# Side-chain edits in a nanobody against an Albimonas protein

The target is a putative transcriptional regulator from Albimonas, or possibly one domain of it.

Target sequence: MSTLARYRAEKGETQADFAARLGITQGFVSQLEKGRARPSLELAKRIEDATNGAVQMNSWFDALPSSETLAAE

Starting nanobody, numbered sequentially along the chain: QVQLQESGGGLVQAGSSLRLACAATGSISIFDLMGWYRQAPGKQRGMVAIIDSDMYTLYADSVKGRFTISRDNAKNTVYLQMNSLKPEDTATYYCHADRSHSDETSGPLYWYWGQGTQVTVSS

Predicted starting complex, target first:
């Protein structure tokens, strides 16, 4: 379970309610929690502030996979 | 095709400075995020400093005030100025680059790593 999903569960807050507070879509919140998306630095800061530090900005950028992935473009 | 090439590592005494550079080749567009991660023996690879295309930065607590990250979007290059080096900064430093999502879509997440450059700080 992602750090954000744990925060929401503890607060009893749905993905939709959290998304509305941040001004983002519920679908994007779902993708962040699944690890299929990464927030920008600006959004990561807004999430940290909106959660009073419970979801720290660094949590999105700490230990990344070491494997190399080539761009498909 | 995309390659990240680090330079500037070495062996220095505690209190010294080093400047790392990482140039990206093979990409026609700039990256949303560039940065530096490091890995010492027996530890996980961890974030040191990252910078986005608008020049917002994030630092690990252990390097705040000593390290400065910067980037040159025209050269697709990221730099790390490392001042007041300590033995605990000893690690392999890896250049990282990726494209991030801001808030509305998911697409393929592209990320890249350099081969690493060794920084060794002796007491």
């Amino acid at each position: 379970m992602s750090t954000l999903a744990r925060y929401r569960a503890e607060k009893g807050e749905t993905q939709a309610d959290f998304a509305a507070r941040l001004g983002i879509t519920q679908g994007f919140v779902s993708q962040l929690e699944k690890g299929r998306a990464r927030p920008s630095l600006e959004l990561a800061k807004r999430i940290e502030d909106a959660t009073n530090g419970a979801v720290q900005m660094n949590s999105w950028f700490d230990a990344l996979p070491s494997s190399e992935t080539l761009a498909a473009e | 095709q995309v390659q990240l090439q680090e330079s500037g590592g070495g062996l220095v005494q505690a209190g010294s400075s080093l400047r790392l550079a990482c140039a990206a080749t093979g990409s026609i567009s700039i990256f949303d995020l560039m940065g530096w991660y490091r890995q010492a023996p027996g530890k996980q690879r961890g974030m040191v400093a990252i910078i986005d295309s608008d020049m917002y930065t994030l630092y690990a607590d252990s390097v705040k005030g000593r390290f400065t990250i910067s980037r040159d979007n025209a050269k697709n290059t990221v730099y790390l100025q490392m001042n007041s080096l300590k033995p605990e900064d000893t690690a392999t430093y890896y250049c990282h680059a990726d494209r991030s999502h801001s808030d509305e879509t998911s697409g393929p997440l592209y990320w890249y790593w350099g081969q690493g450059t060794q920084v060794t700080v002796s007491s």

All structures here are computed, and every verdict on binding is a prediction drawn from them, not a measurement.

## D103E

The grip of the D103E variant is predicted neither to tighten nor to loosen. In CDR3, Asp103 has no lasting contact, whereas the longer glutamate reaches target Ile24 and Phe28 and hydrogen-bonds to Thr25. Contacts elsewhere are both gained and lost, which may even out. The starting sequence remains the working design.

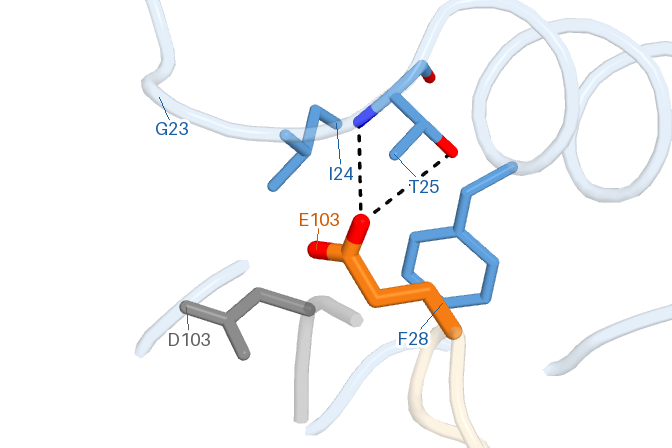
D103E near target Gly23, Ile24, Thr25 and Phe28, with the old binder laid onto the new pose, the old side chain gray, the new one orange and the target blue. In every panel, a dashed line is a polar contact in that particular model; the text counts only contacts that most of the models share.

## T105N

When T105N is applied, binding should stay about the same. This CDR3 threonine only grazes target Phe28, while asparagine hydrogen-bonds to target Thr25. An exposed hydrogen bond may do little more than replace one to water. Thr105 stays.

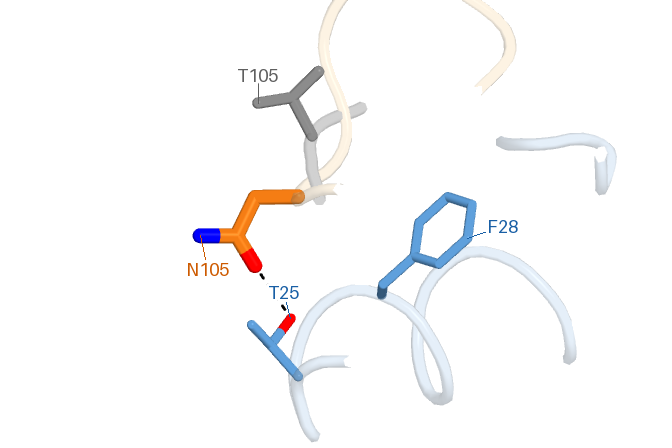
T105N with target Thr25 and Phe28.

## S106D and W111R

The binder bearing these two CDR3 edits is predicted to outperform the working design. Ser106 brushes target Gln31, and aspartate adds only a light touch on Gly27. Trp111 hydrogen-bonds to the backbone of target Ser67, whereas arginine lies against target Leu64 and Leu70, a role its long aliphatic stem suits.

The pose shifts, and binder Arg99 loses its salt bridge to target Glu73. Neither edit can be credited alone, and both enter the working design.

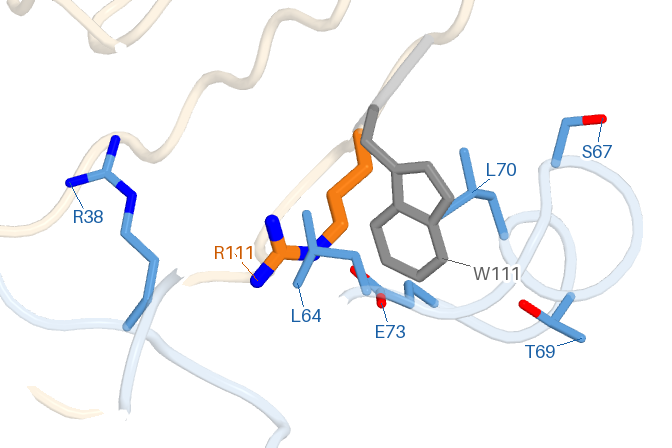
W111R with target Arg38, Leu64, Ser67, Thr69, Leu70 and Glu73.

## S102F

Between S102F and the working design, the predicted result is a tie. Ser102 in CDR3 makes no consistent contact, while phenylalanine settles against target Phe28 and Ser40. The contacts do not explain why this extra packing brings no gain, and serine is retained.

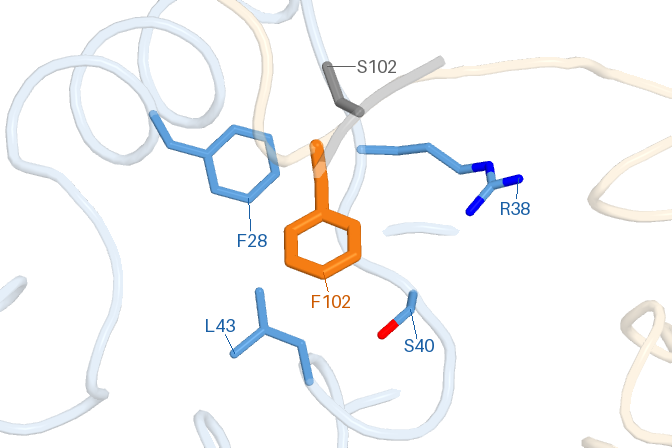
S102F with target Phe28, Arg38, Ser40 and Leu43.

## D52M and D98Q

The variant with D52M and D98Q is probably a far worse binder, by prediction. In the working design, Asp52 of CDR2 rests against target Leu41, and Asp98 of CDR3 forms a salt bridge with target Arg38. The variant removes both charges and cannot be placed reliably on the target, so its contacts are unknown. It is discarded.

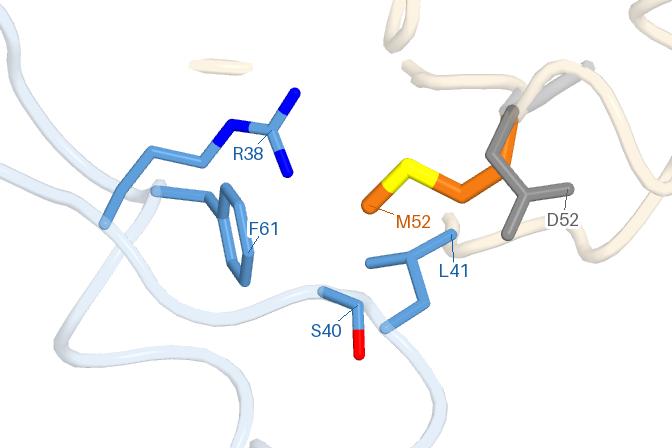
D52M with target Arg38, Ser40, Leu41 and Phe61, the variant laid onto the earlier design's pose.

## L58F

Modelling suggests that L58F leaves recognition essentially unaffected. The binder's Leu58, in CDR2, touches target Leu41, Met57, Asn58 and Phe61. Phenylalanine keeps only Met57 and Asn58, so this site seems to tolerate another hydrophobic shape without rewarding it. Leucine stays.

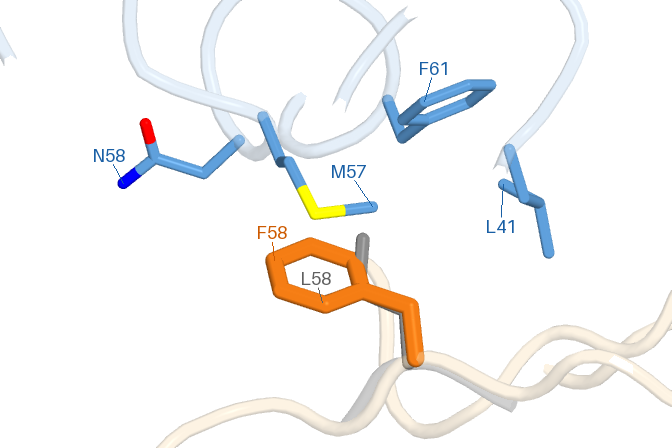
L58F with target Leu41, Met57, Asn58 and Phe61.

## D32S and D106S

The grip of the D32S and D106S variant is predicted to loosen. Position 32 in CDR1 skims target Arg38 as either residue, while restoring Ser106 gives up faint contacts with target Gly27 and Gln31. The pose shifts. Removing an acid near Arg38 could weaken electrostatic attraction, but the edits are not separated. Neither is kept.

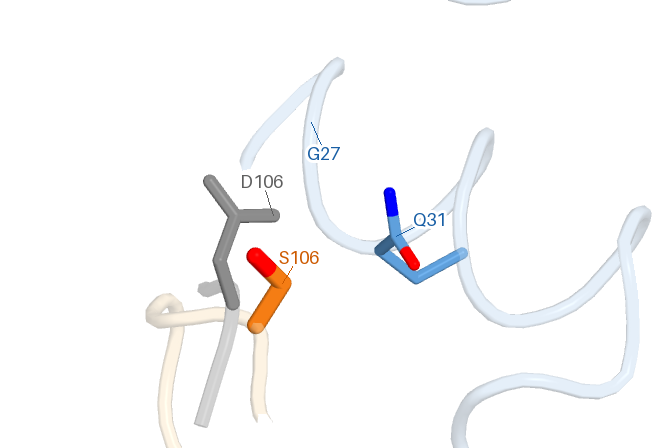
D106S with target Gly27 and Gln31.

## L33A and T105S

When L33A and T105S are applied, binding should weaken. Leu33 in CDR1 nestles against target Arg38, Leu41 and Phe61, whereas alanine scarcely reaches Arg38. At 105, serine gives up only a slight touch on target Thr25. Lost hydrophobic packing at 33 is the likelier cause, and both edits are dropped.

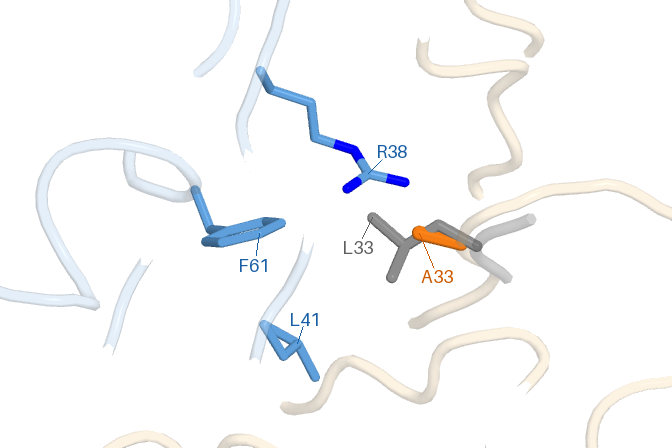
L33A with target Arg38, Leu41 and Phe61.

## L33W

The binder bearing L33W is predicted to fall far short of the working design. Leucine's fit against target Arg38, Leu41 and Phe61 gives way to no dependable pose at all. The indole ring is presumably too large for the space, and Leu33 stays.

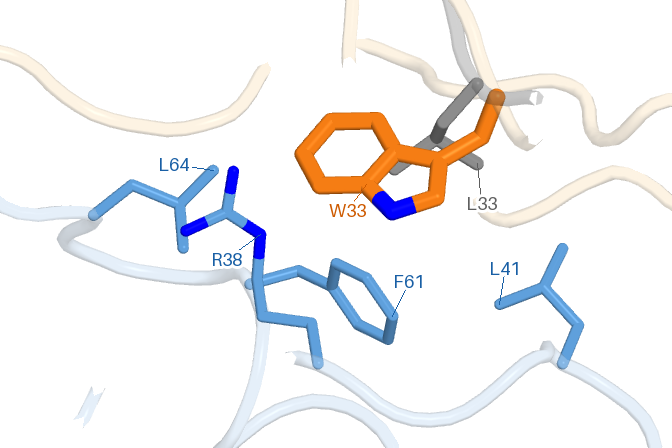
L33W with target Arg38, Leu41, Phe61 and Leu64.

## L33Y and T105V

Against L33Y with T105V, the working design has a large predicted advantage. Tyr33 touches target Ser40, Leu41 and Phe61 and hydrogen-bonds to the backbone of Pro39 and Leu41, while Val105 loses threonine's faint contacts.

The pose shifts and new hydrogen bonds appear, but binder Ile50, Leu109 and Arg111 part from target Leu41, Arg38 and Leu64, respectively. The ring may win its own contacts at the expense of the surrounding fit. The pair is set aside.

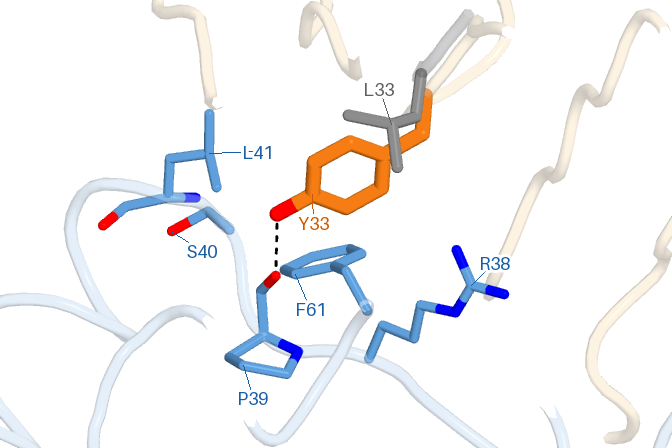
L33Y with target Arg38, Pro39, Ser40, Leu41 and Phe61.

## Y59T and Y112V

Y59T with Y112V probably makes a worse binder in the model. Tyr59 in CDR2 only brushes target Asn58, and threonine loses that touch. Position 112 in CDR3 has no stable contact either way. Yet the pose shifts, separating binder Leu33 from target Arg38 and binder Leu58 from target Leu41, despite new CDR3 contacts. One or both tyrosines may support the binder's shape, and both stay.

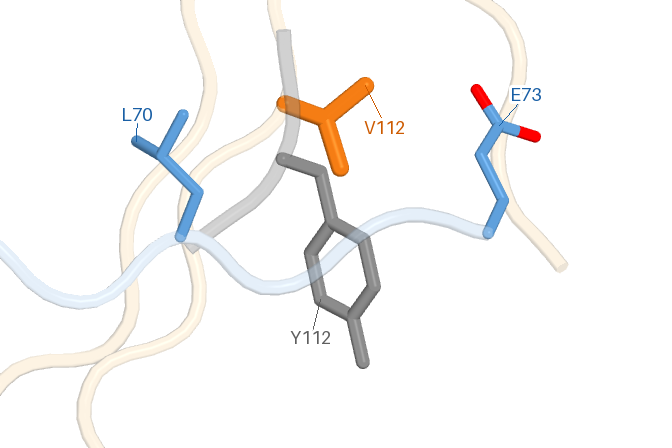
Y112V with target Leu70 and Glu73.

## D98E and T105D

Modelling suggests that D98E with T105D hinders recognition. Glu98 preserves the salt bridge to target Arg38 and adds packing against it. Asp105 replaces light touches with hydrogen bonds to target Thr25 and the Phe28 backbone, and leans on Gly27 and Phe28. These richer contacts do not explain the decline, though strain in the longer glutamate or the cost of desolvating Asp105 might. Neither edit is adopted.

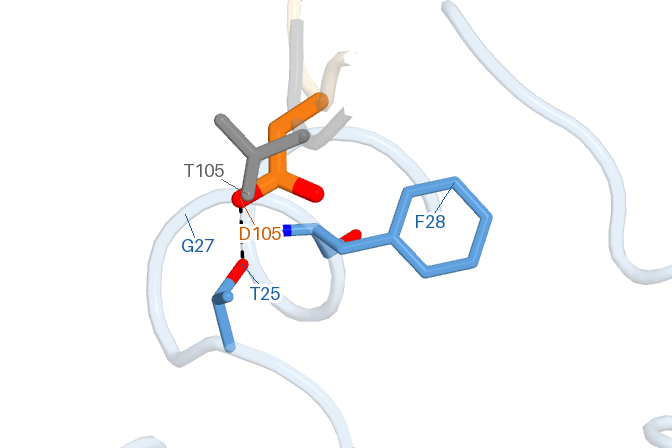
T105D with target Thr25, Gly27 and Phe28.

## D52N and D98S

The grip of the D52N and D98S variant is predicted to loosen greatly. Asn52 still meets target Leu41, but Ser98 offers target Arg38 only a hydrogen bond in place of a salt bridge. The pose shifts, and binder Tyr37 and Arg111 both leave target Leu64. The lost charge pair is a plausible cause, and both aspartates stay.

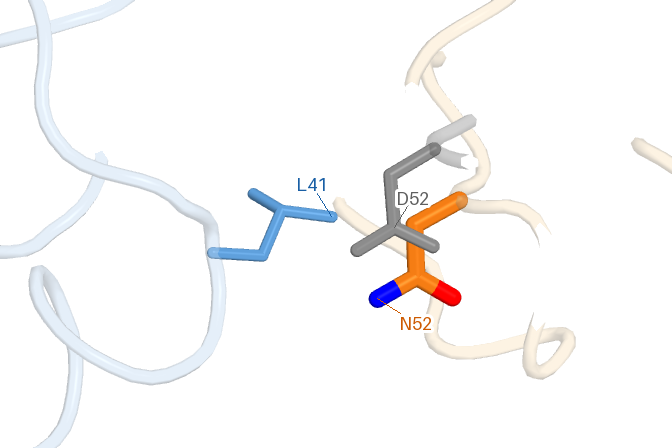
D52N with target Leu41.

## D52N and L58K

When D52N and L58K are applied, binding should weaken sharply. Both original residues touch target Leu41, and the variant finds no trustworthy pose. Lysine would bring a charge to the largely hydrophobic patch of target Leu41, Met57 and Phe61, although D52N may also contribute. The pair is rejected.

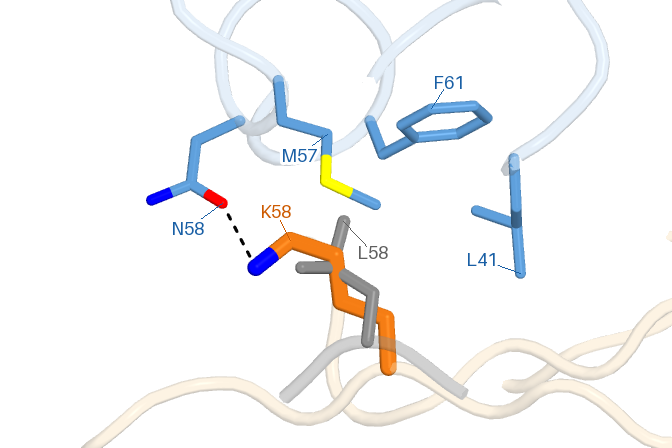
L58K with target Leu41, Met57, Asn58 and Phe61.

## D98Q

The binder bearing D98Q alone is predicted to underperform the working design by a wide margin. Glutamine hydrogen-bonds to target Arg38 but cannot balance its charge. In the shifted pose, binder Leu33 leaves target Arg38 and Leu41, and binder Arg111 pairs with target Glu68 while coming close to the like-charged Arg38.

This edit could by itself account for the decline seen with D52M and D98Q. Asp98 appears to anchor the interface and is retained.

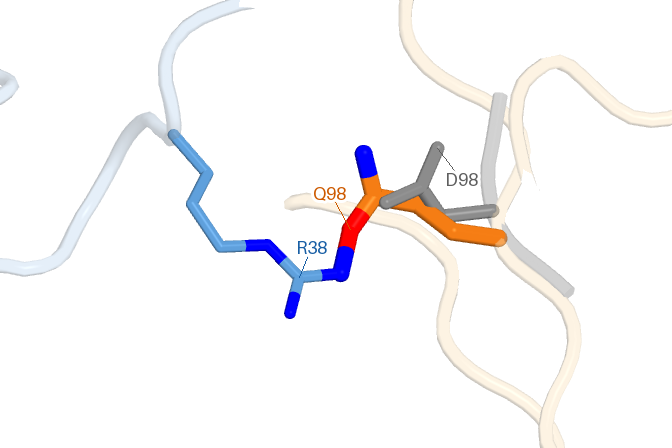
D98Q with target Arg38.

## L33V and Y59R

Between L33V with Y59R and the working design, the prediction favors the working design. The shorter Val33 holds target Arg38 but misses Leu41 and Phe61, while Arg59 grazes target Asn58 much as tyrosine does. Binder Ile50 and Leu58 also lose target Leu41. Thinner hydrophobic packing probably outweighs a new hydrogen bond from binder Asp103 to target Ser40. Neither edit is kept.

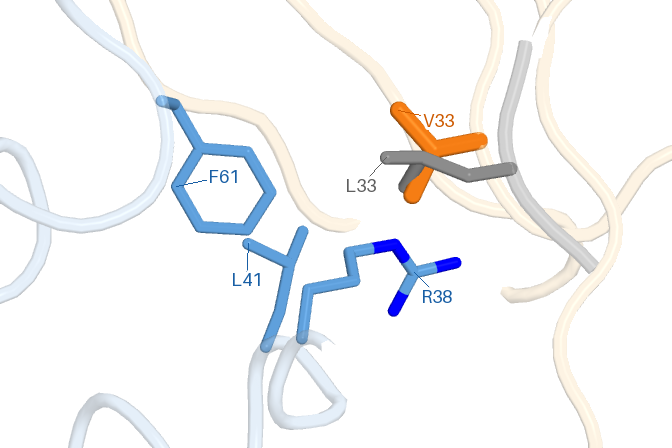
L33V with target Arg38, Leu41 and Phe61.

## D106K

D106K is probably a neutral change for predicted binding. Aspartate only skims target Gly27 and Gln31, and lysine makes no persistent contact. Tolerance of a charge reversal suggests that the acid matters little here, which points tentatively to W111R as the source of the earlier gain. Asp106 stays.

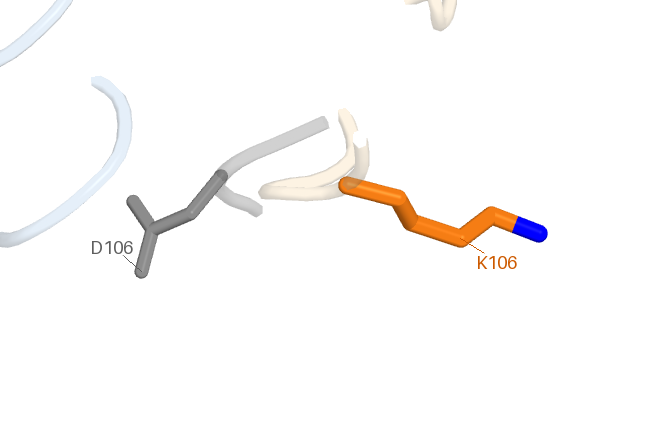
D106K, with the old binder laid onto the new pose and no target residue close enough to draw.

## G107A and R111A

Modelling suggests that G107A with R111A severely hinders recognition. Ala107 in CDR3 gains a slight touch on target Arg36 where glycine has none. Ala111 loses arginine's packing against target Leu64 and hardly reaches Leu70. That loss may be responsible, but so may the removal of glycine's backbone freedom. Both edits are discarded.

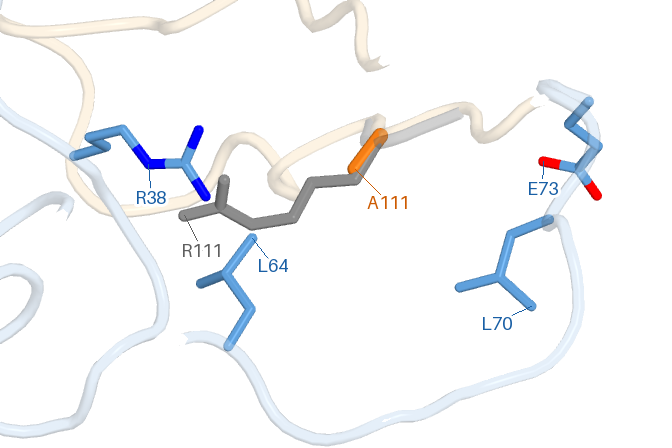
R111A with target Arg38, Leu64, Leu70 and Glu73.

## S100Q

The grip of the S100Q variant is predicted to tighten. Ser100 in CDR3 has no regular partner, whereas glutamine reaches target Ala37 and hydrogen-bonds to the backbone of Arg38. Its length and amide group seem to secure the target loop already held by binder Asp98. The edit joins the working design.

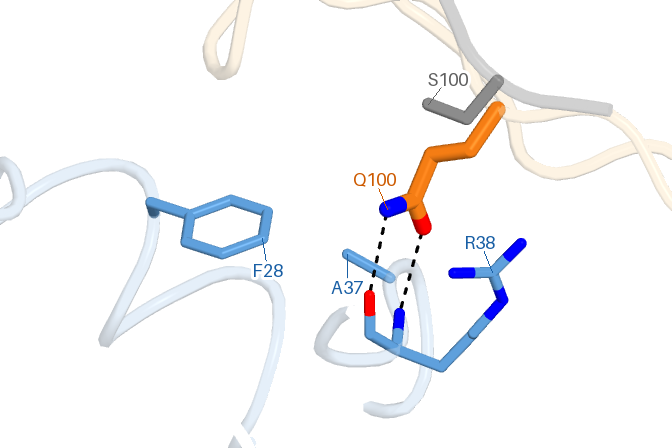
S100Q with target Phe28, Ala37 and Arg38.

## The resulting design

The best design carries S100Q, S106D and W111R. It is predicted to bind far better than the starting nanobody, with moderate confidence in the modelled interface.

Its sequence: QVQLQESGGGLVQAGSSLRLACAATGSISIFDLMGWYRQAPGKQRGMVAIIDSDMYTLYADSVKGRFTISRDNAKNTVYLQMNSLKPEDTATYYCHADRQHSDETDGPLYRYWGQGTQVTVSS

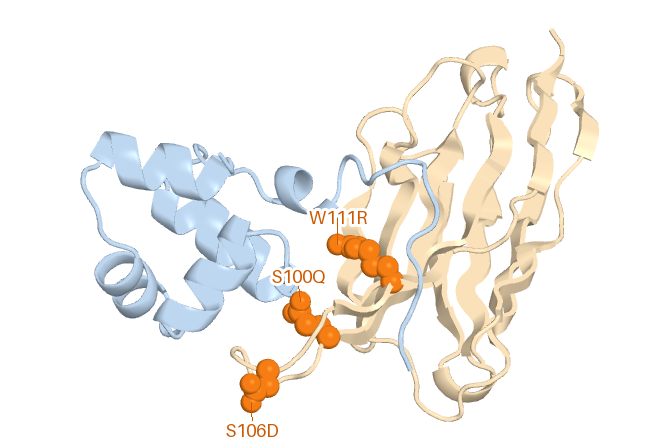
The whole final complex, with the target pale blue, the binder pale orange and side chains that differ from the start as orange spheres.

## What this target wants

The predictions favor a binder that grips the target loop around Arg38, with aspartate at 98 for the salt bridge and glutamine at 100 for the backbone. Beside it, the helical residues Leu41 and Phe61 of the target call for medium-sized hydrophobic partners: binder Leu33, Ile50 and Leu58, with phenylalanine tolerated at 58.

A long side chain at 111, here arginine, appears useful against target Leu64. Binder Tyr37, His96 and Trp113 also meet that leucine, and framework Arg45 and Met47 hold target Ser66 and Asp62, though these five binder positions remain untested.

The predictions argue against neutralizing Asp98 or putting a bulky ring at 33. Evidence from paired edits also discourages shrinking 33 or 111, placing lysine at 58, or replacing Asp52. Extra contacts from binder positions 102, 103 and 105 around target Thr25 and Phe28 bring no predicted gain, so preserving the central fit seems to matter more than extending it there.